# Side-chain replacements in a nanobody against a Parashewanella DUF3828 protein

A phenylalanine, set where a helical stretch gives way to an asparagine- and proline-containing loop, is a handy landmark on this target, a DUF3828 domain-containing protein from Parashewanella. The binder is a nanobody, numbered sequentially rather than by an antibody scheme.

Target sequence: MRWISIFVVFLICACSPDKESTIFNPNNPEYAAYHFLKALYIDQSVTETQKFSGHDLKQLLKHYHIASAVQRHVLNLPLHDVQLEVQEIDIDFFRKMDGEVKIRMKMTGTRNDRPWFDTRLLAVNKENNKWLVTKIIFDQR

Starting nanobody: EVQLVESGGGLVQAGGSLRLSCVASGITIKNDYMAWYRQPPGNERDWVATITTGSTYYADSVKGRFTVSRDNAKNTLYLQMNSLEPEDTATYYCWDFDNNIWGQGTLVTVSS

Backbone model:
Amino acid sequence: MRWISIFVVFLICACSPDKESTIFNPNNPEYAAYHFLKALYIDQSVTETQKFSGHDLKQLLKHYHIASAVQRHVLNLPLHDVQLEVQEIDIDFFRKMDGEVKIRMKMTGTRNDRPWFDTRLLAVNKENNKWLVTKIIFDQR
Amino acid sequence: EVQLVESGGGLVQAGGSLRLSCVASGITIKNDYMAWYRQPPGNERDWVATITTGSTYYADSVKGRFTVSRDNAKNTLYLQMNSLEPEDTATYYCWDFDNNIWGQGTLVTVSS
């Protein structure tokens, strides 16, 4: 009875398509959000982060040489050992903005040697038919 | 003049192999984020593969069969396509994300 109820069948039934491909396709808005944060927190390169930034945000980032400074002053979230996950893609069908998509990114890692979990809401727009991060939106609380 | 030029397309039997080239001029593609896309006849352009500064990524339909690579000395992006299937028939395009430049495409036809 116990080995029959191993429930392995239920775990295997989750044969949905691999969602990882959505963040590696440059035509998806979440690609820009994911790779912006990956460049900043994992690659720790301000130059690489600029590749995923819209014009105004890129100009702001050019004032920084060190990724940790951008983390503190632009994202207000210094983290180490970071993992990133697309939590939500917010397309407002009733308030259709000019192609703006808001991507909620879950960010986990360590801050001051303690586990830390936070989110950042990134506005992503097409500029010259390329998805780019244009704004960092802070959640209340 | 800045451009990307694809080549290496052609007619191939199912199970065969092709290597596509994307030669860049007027820009240097070293460390650029680049991608391959394909457009099957009468369909939308689909993502195939992405190369970043240190990593490669693939659509599920081509994973294990296709390999993207870059030769910085030749300023050229490659797509090695193995175990080709009729569903791989398409015009293949390269894209430089950093410079936002597309190639003109090269046609691949896979016969059964």

All structures and binding verdicts here come from computation, not experiment. Each mutant is built on the current lead and compared with it. The first lead is the starting nanobody, which has no reliable pose on the target.

## p.Asp32Asn and p.Phe97Gln

With these replacements in CDR1 and CDR3, the mutant ranks worse. It trades a negative charge and an aromatic ring for amides, but neither version docks convincingly, so contacts cannot explain the drop.

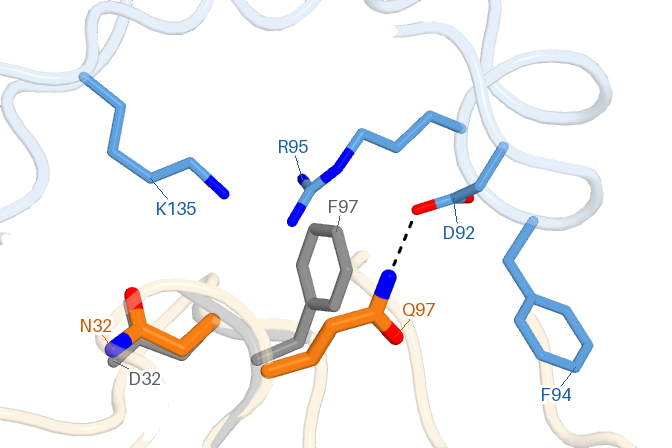
Old side chains (gray) are overlaid on the new pose of p.Phe97Gln and p.Asp32Asn (orange), with target Asp92, Phe94, Arg95 and Lys135 in blue. Dashes in these pictures mark polar contacts in a single prediction; the discussion ignores those that don't recur across predictions.

## p.Tyr33Phe

Removing this CDR1 hydroxyl leaves the ranking about level. The pose remains uncertain, so this says little about the hydroxyl's value at an interface. The starting design stays.

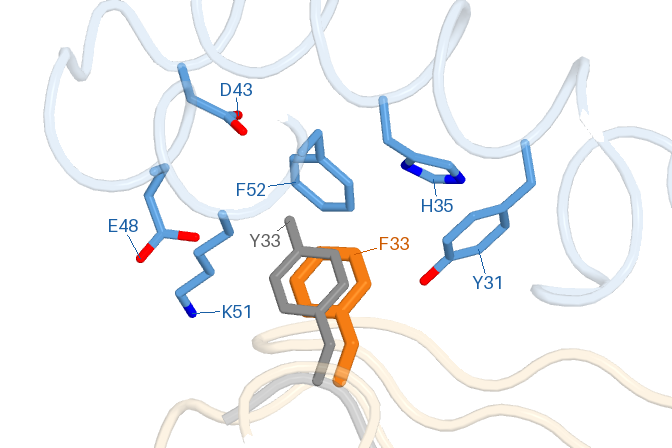
The p.Tyr33Phe replacement is shown with target Tyr31, His35 and Phe52.

## p.Asn31Arg and p.Phe97Gln

Predicted binding is far stronger with this pair, which becomes the current lead. A credible pose now appears. In CDR3, Gln97 packs against and hydrogen-bonds to target Tyr31, while its backbone bonds to target Lys130. In CDR1, Arg31 only grazes target Lys51.

Glutamine's amide plausibly suits a tyrosine, which offers both a ring and a polar hydroxyl. However, Gln97 produced no reliable pose alongside Asn32, and neither replacement is tested alone, so the credit belongs to the pair.

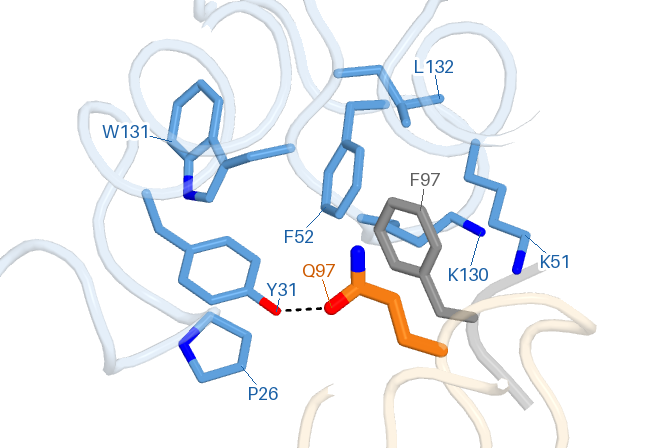
Here p.Phe97Gln appears with target Pro26, Tyr31, Lys51, Phe52 and Lys130.

## p.Asn100Asp

This CDR3 mutant ranks far worse. The lead's Asn100 hydrogen-bonds to the backbone of target Asn128 and rests against target Lys130; with aspartate, the pose becomes unreliable. Adding an acid near a lysine sounds attractive, but aspartate lacks the amide's hydrogen-bond donor, which the backbone contact may need.

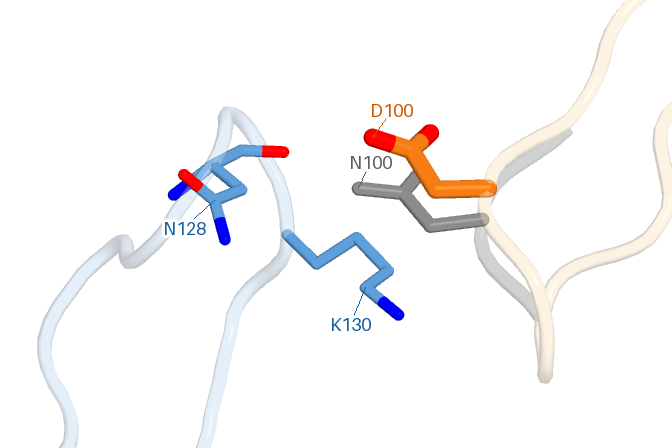
Target Asn128 and Lys130 are drawn beside p.Asn100Asp.

## p.Thr50Ala and p.Trp95His

Together, these make predicted binding much weaker. In the lead, CDR2's Thr50 hydrogen-bonds to the backbone of target Phe24, the landmark phenylalanine, and CDR3's Trp95 lies against target Pro26 and Lys130. The mutant has no dependable pose. Losing the hydroxyl, shrinking the ring, or both could be responsible.

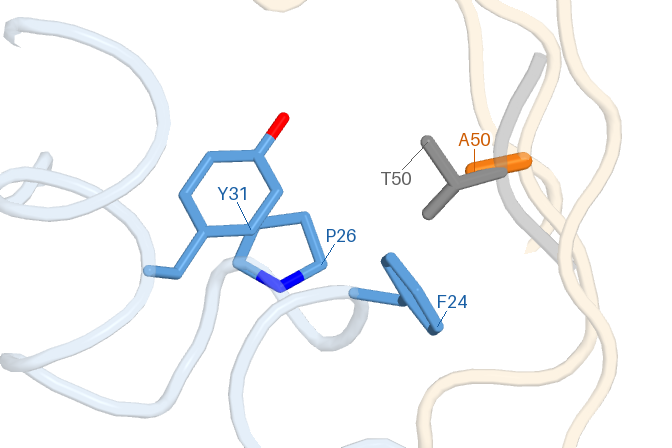
The p.Thr50Ala variant is laid onto the earlier pose, with target Phe24, Pro26 and Tyr31.

## p.Tyr57Thr and p.Gln97Glu

The double mutant ranks far below the lead and no longer docks with confidence. Threonine removes the CDR2 ring that packed on target Phe24, while glutamate puts a charge where Gln97 met target Tyr31. Either could hurt, and their effects cannot be separated.

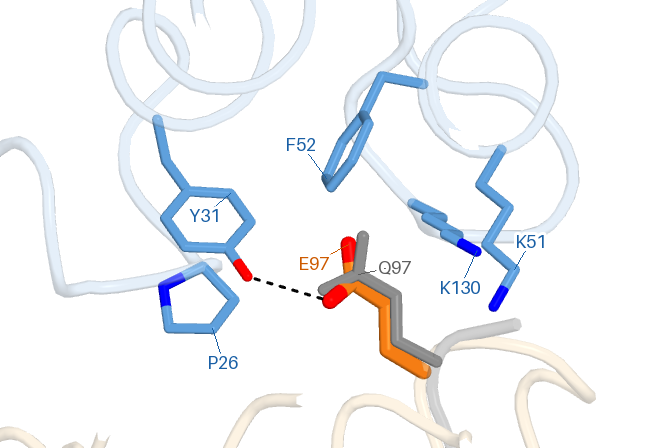
This view shows p.Gln97Glu with target Tyr31, Lys51, Phe52 and Lys130.

## p.Asp98Glu

Lengthening this CDR3 acid makes predicted binding much weaker. Yet Glu98, like Asp98, packs on target Lys51 and forms a salt bridge with it, and the binder's Gln97 even gains packing on target Phe52. The contacts do not account for the loss.

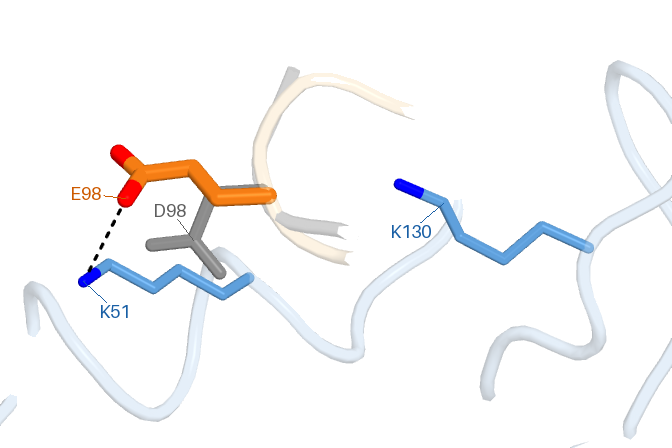
The p.Asp98Glu replacement is drawn with target Lys51 and Lys130.

## p.Tyr57Arg

Arginine here ranks far worse. Tyr57 packed against target Phe24, whereas the mutant has no trustworthy pose. Arginine can stack on aromatic rings, but its long, flexible, charged side chain seems a poor substitute for a ring in this spot.

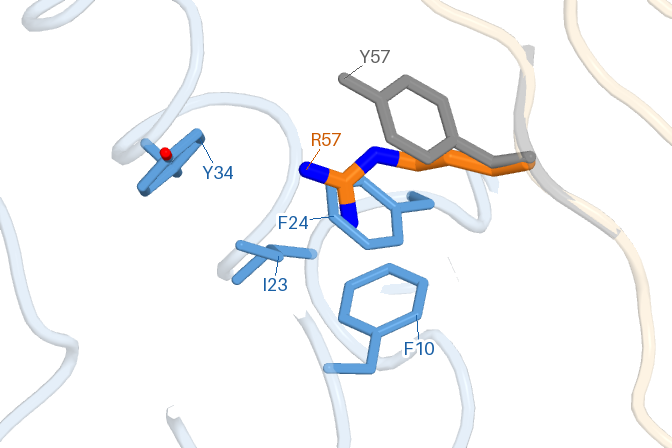
The p.Tyr57Arg variant is overlaid on the earlier pose, with target Phe10, Ile23, Phe24 and Tyr34.

## p.Tyr33Asp

Predicted binding is far weaker with this replacement. The lead's Tyr33 packs on target His35 and Phe52, and with aspartate the pose loses credibility. A short, charged side chain probably cannot cover those rings and is costly to shield from water.

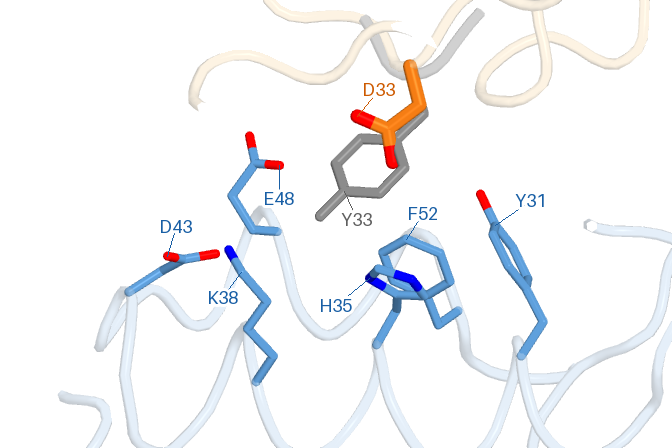
Placed on the earlier pose, p.Tyr33Asp is shown with target Tyr31, His35 and Phe52.

## p.Arg31Trp and p.Gln97Ile

This more hydrophobic mutant ranks much worse and has no settled pose. Arg31 had only a glancing contact with target Lys51, while Gln97 had a side-chain hydrogen bond to target Tyr31 that isoleucine cannot make. That loss is a reasonable suspect, but the bulky Trp31 may also contribute.

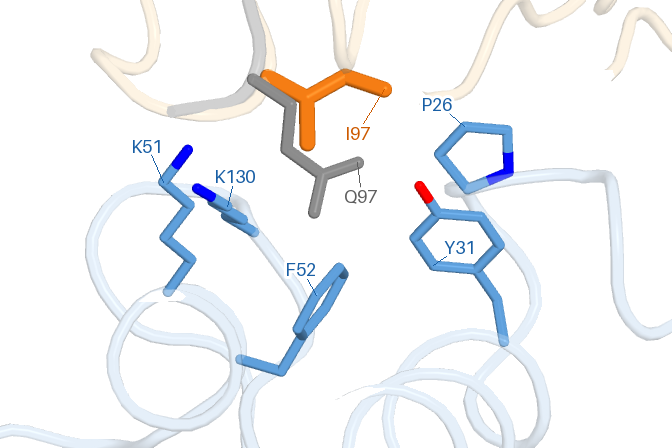
Target Pro26, Tyr31, Lys51 and Phe52 accompany p.Gln97Ile.

## p.Tyr33Trp

The ranking is essentially unchanged, so the lead keeps Tyr33. Tryptophan preserves the packing on target His35 and Phe52, extends it to target Tyr31 and Lys51, and hydrogen-bonds to target Glu48. Meanwhile, the binder's Thr50 loses its bond to the target Phe24 backbone, and its Asn100 stops packing on target Lys130. The local gains and distant losses appear to cancel.

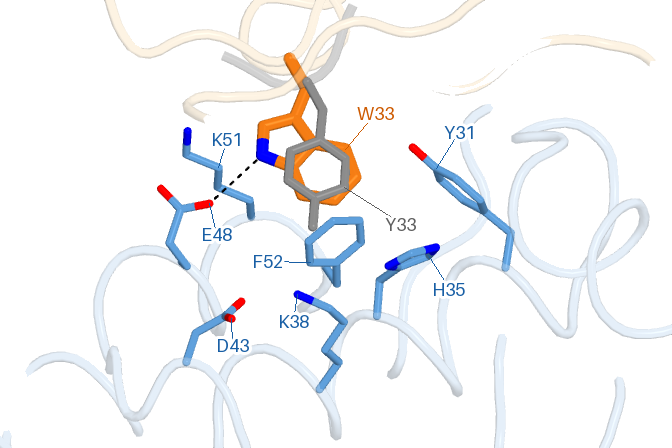
Here p.Tyr33Trp is seen with target Tyr31, His35, Glu48, Lys51 and Phe52.

## p.Tyr57His

Histidine ranks far better, and this mutant becomes the current lead. His57 retains tyrosine's packing on target Phe24 and adds a hydrogen bond to target Glu20. A compact ring with a donor nitrogen seems well matched to an aromatic residue beside an acid, a combination neither threonine nor arginine offers.

Other contacts change too. The binder's Thr52 now packs on target Phe24, its Tyr33 reaches target Tyr31, and its Gln97 bonds to the backbone of target Lys51. Binder Asp98 loses its salt bridge to that lysine, which suggests the bridge is dispensable.

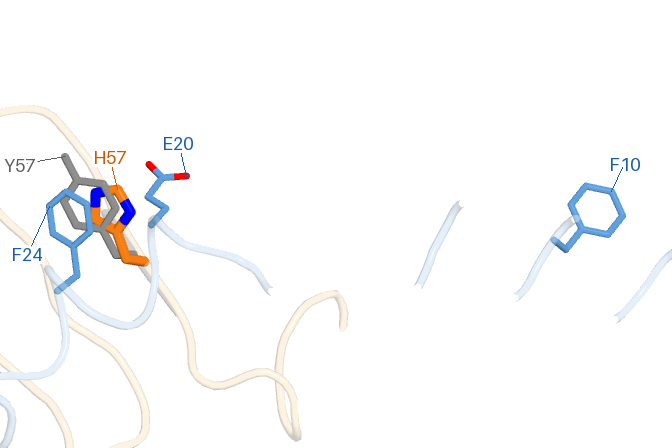
The p.Tyr57His replacement is shown with target Phe10, Glu20 and Phe24.

## p.Ser55Phe

This CDR2 replacement leaves predicted binding far weaker. Ser55 only brushed target Phe24; phenylalanine packs against it, but the pose shifts. The binder's Tyr33 loses its packing on target Tyr31 and a hydrogen bond to target His35, and framework Trp47 comes off target Ser21. The new ring apparently makes its contact at the expense of the wider fit.

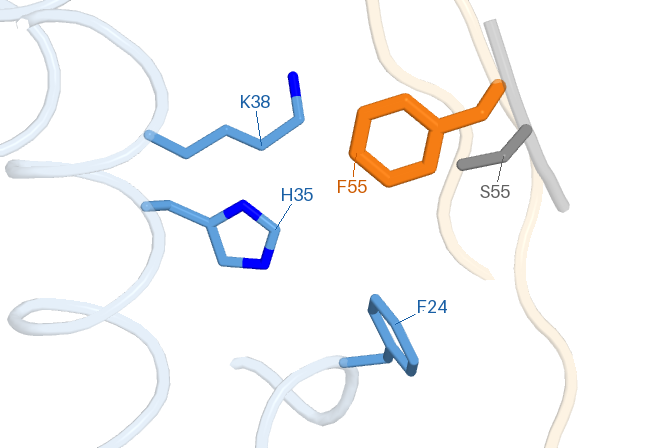
Target Phe24, His35 and Lys38 are drawn with p.Ser55Phe.

## p.Asp32Leu

Leucine at this CDR1 position ranks worse. Asp32 lightly touched target Lys51, while Leu32 makes no lasting target contact. Binder Asp98 regains its salt bridge, but Gln97 loses both its bond to the target Lys51 backbone and its packing on target Phe52. Asp32 may help position the neighboring loop. Its earlier replacement also removed the charge and ranked worse, though in a double mutant with an uncertain pose.

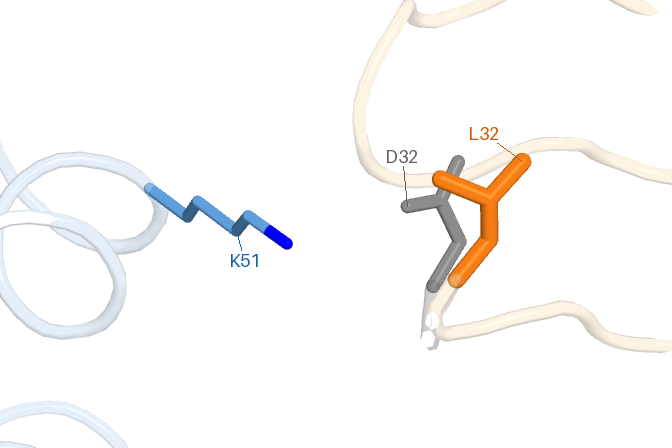
This close-up shows p.Asp32Leu with target Lys51.

## p.Tyr33His and p.Ser55Gly

The pair ranks far behind the lead. Tyr33 packed on target Tyr31, His35 and Phe52 and hydrogen-bonded to His35. The smaller His33 keeps only the Phe52 packing and bonds to Tyr31 instead, while Gly55 gives up serine's faint contact with target Phe24.

The binder's Thr52 also leaves Phe24, and its Gln97 loses target Phe52 and the Lys51 backbone, although the Asp98 salt bridge returns. Reduced aromatic coverage or a looser CDR2 could each explain the drop.

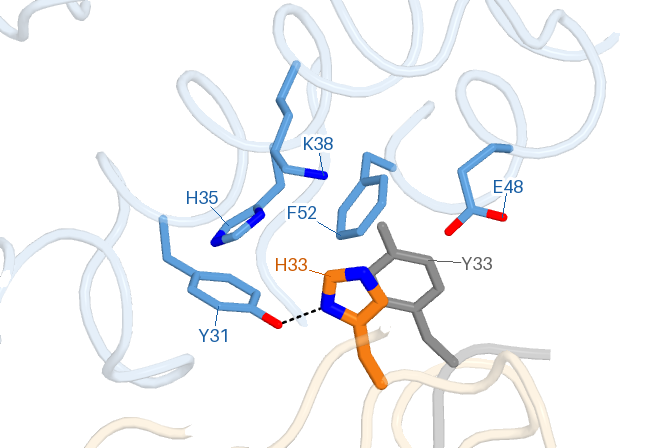
Here p.Tyr33His appears with target Tyr31, His35 and Phe52.

## p.Thr50Glu

Glutamate makes predicted binding far weaker and the pose unreliable. Thr50 hydrogen-bonded to the target Phe24 backbone, and like the earlier alanine, glutamate has no hydroxyl to offer. Its length and charge probably add to the mismatch.

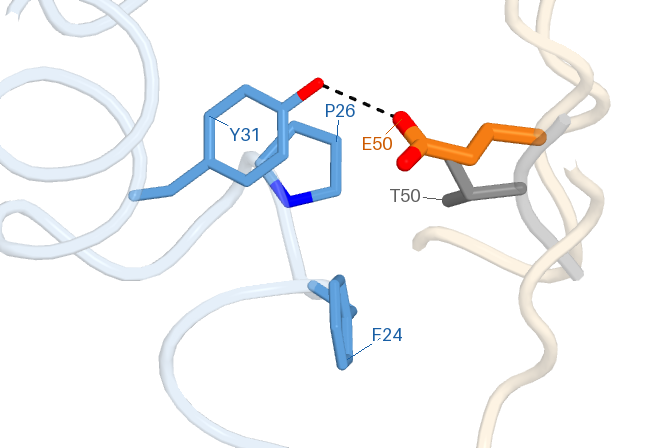
The p.Thr50Glu replacement is drawn with target Phe24, Pro26 and Tyr31.

## What this target wants from a binder

The best design carries p.Asn31Arg, p.Tyr57His and p.Phe97Gln. It ranks far better than the starting nanobody and has a confidently predicted interface.

Final nanobody: EVQLVESGGGLVQAGGSLRLSCVASGITIKRDYMAWYRQPPGNERDWVATITTGSTHYADSVKGRFTVSRDNAKNTLYLQMNSLEPEDTATYYCWDQDNNIWGQGTLVTVSS

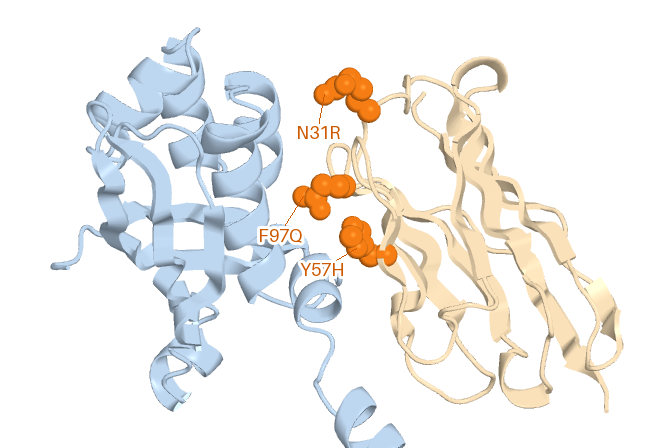
The whole complex shows the target in pale blue, the binder in pale orange and the changed side chains as orange spheres.

Around target Phe24, the predictions favor a compact, hydrogen-bonding ring at binder position 57 that also reaches target Glu20. They favor threonine at 50 for the backbone bond and a small serine at 55. Binder Thr52 and framework Trp47 add packing on Phe24.

Against target Tyr31, His35 and Phe52, they favor a large aromatic at binder position 33, where tyrosine and tryptophan rank alike. In CDR3, the favored set is Gln97 against target Tyr31 and Phe52, Trp95 against target Pro26 and Lys130, Asp98 against target Lys51, and Asn100 at the target Asn128 backbone. The evidence for Gln97, Trp95 and CDR1's Arg31 comes only from paired replacements.

Other framework contacts are untested. Binder Tyr37 packs on target Asn27, and binder Lys63 forms a salt bridge with target Asp18, which also lies near the like charge of binder Asp60.

The predictions argue against acids at binder positions 33, 50 and 100, arginine at 57, phenylalanine at 55, leucine at 32 and a longer acid at 98. Judge each new contact by what it displaces, since neither extra aromatic packing nor a restored salt bridge guarantees stronger predicted binding here.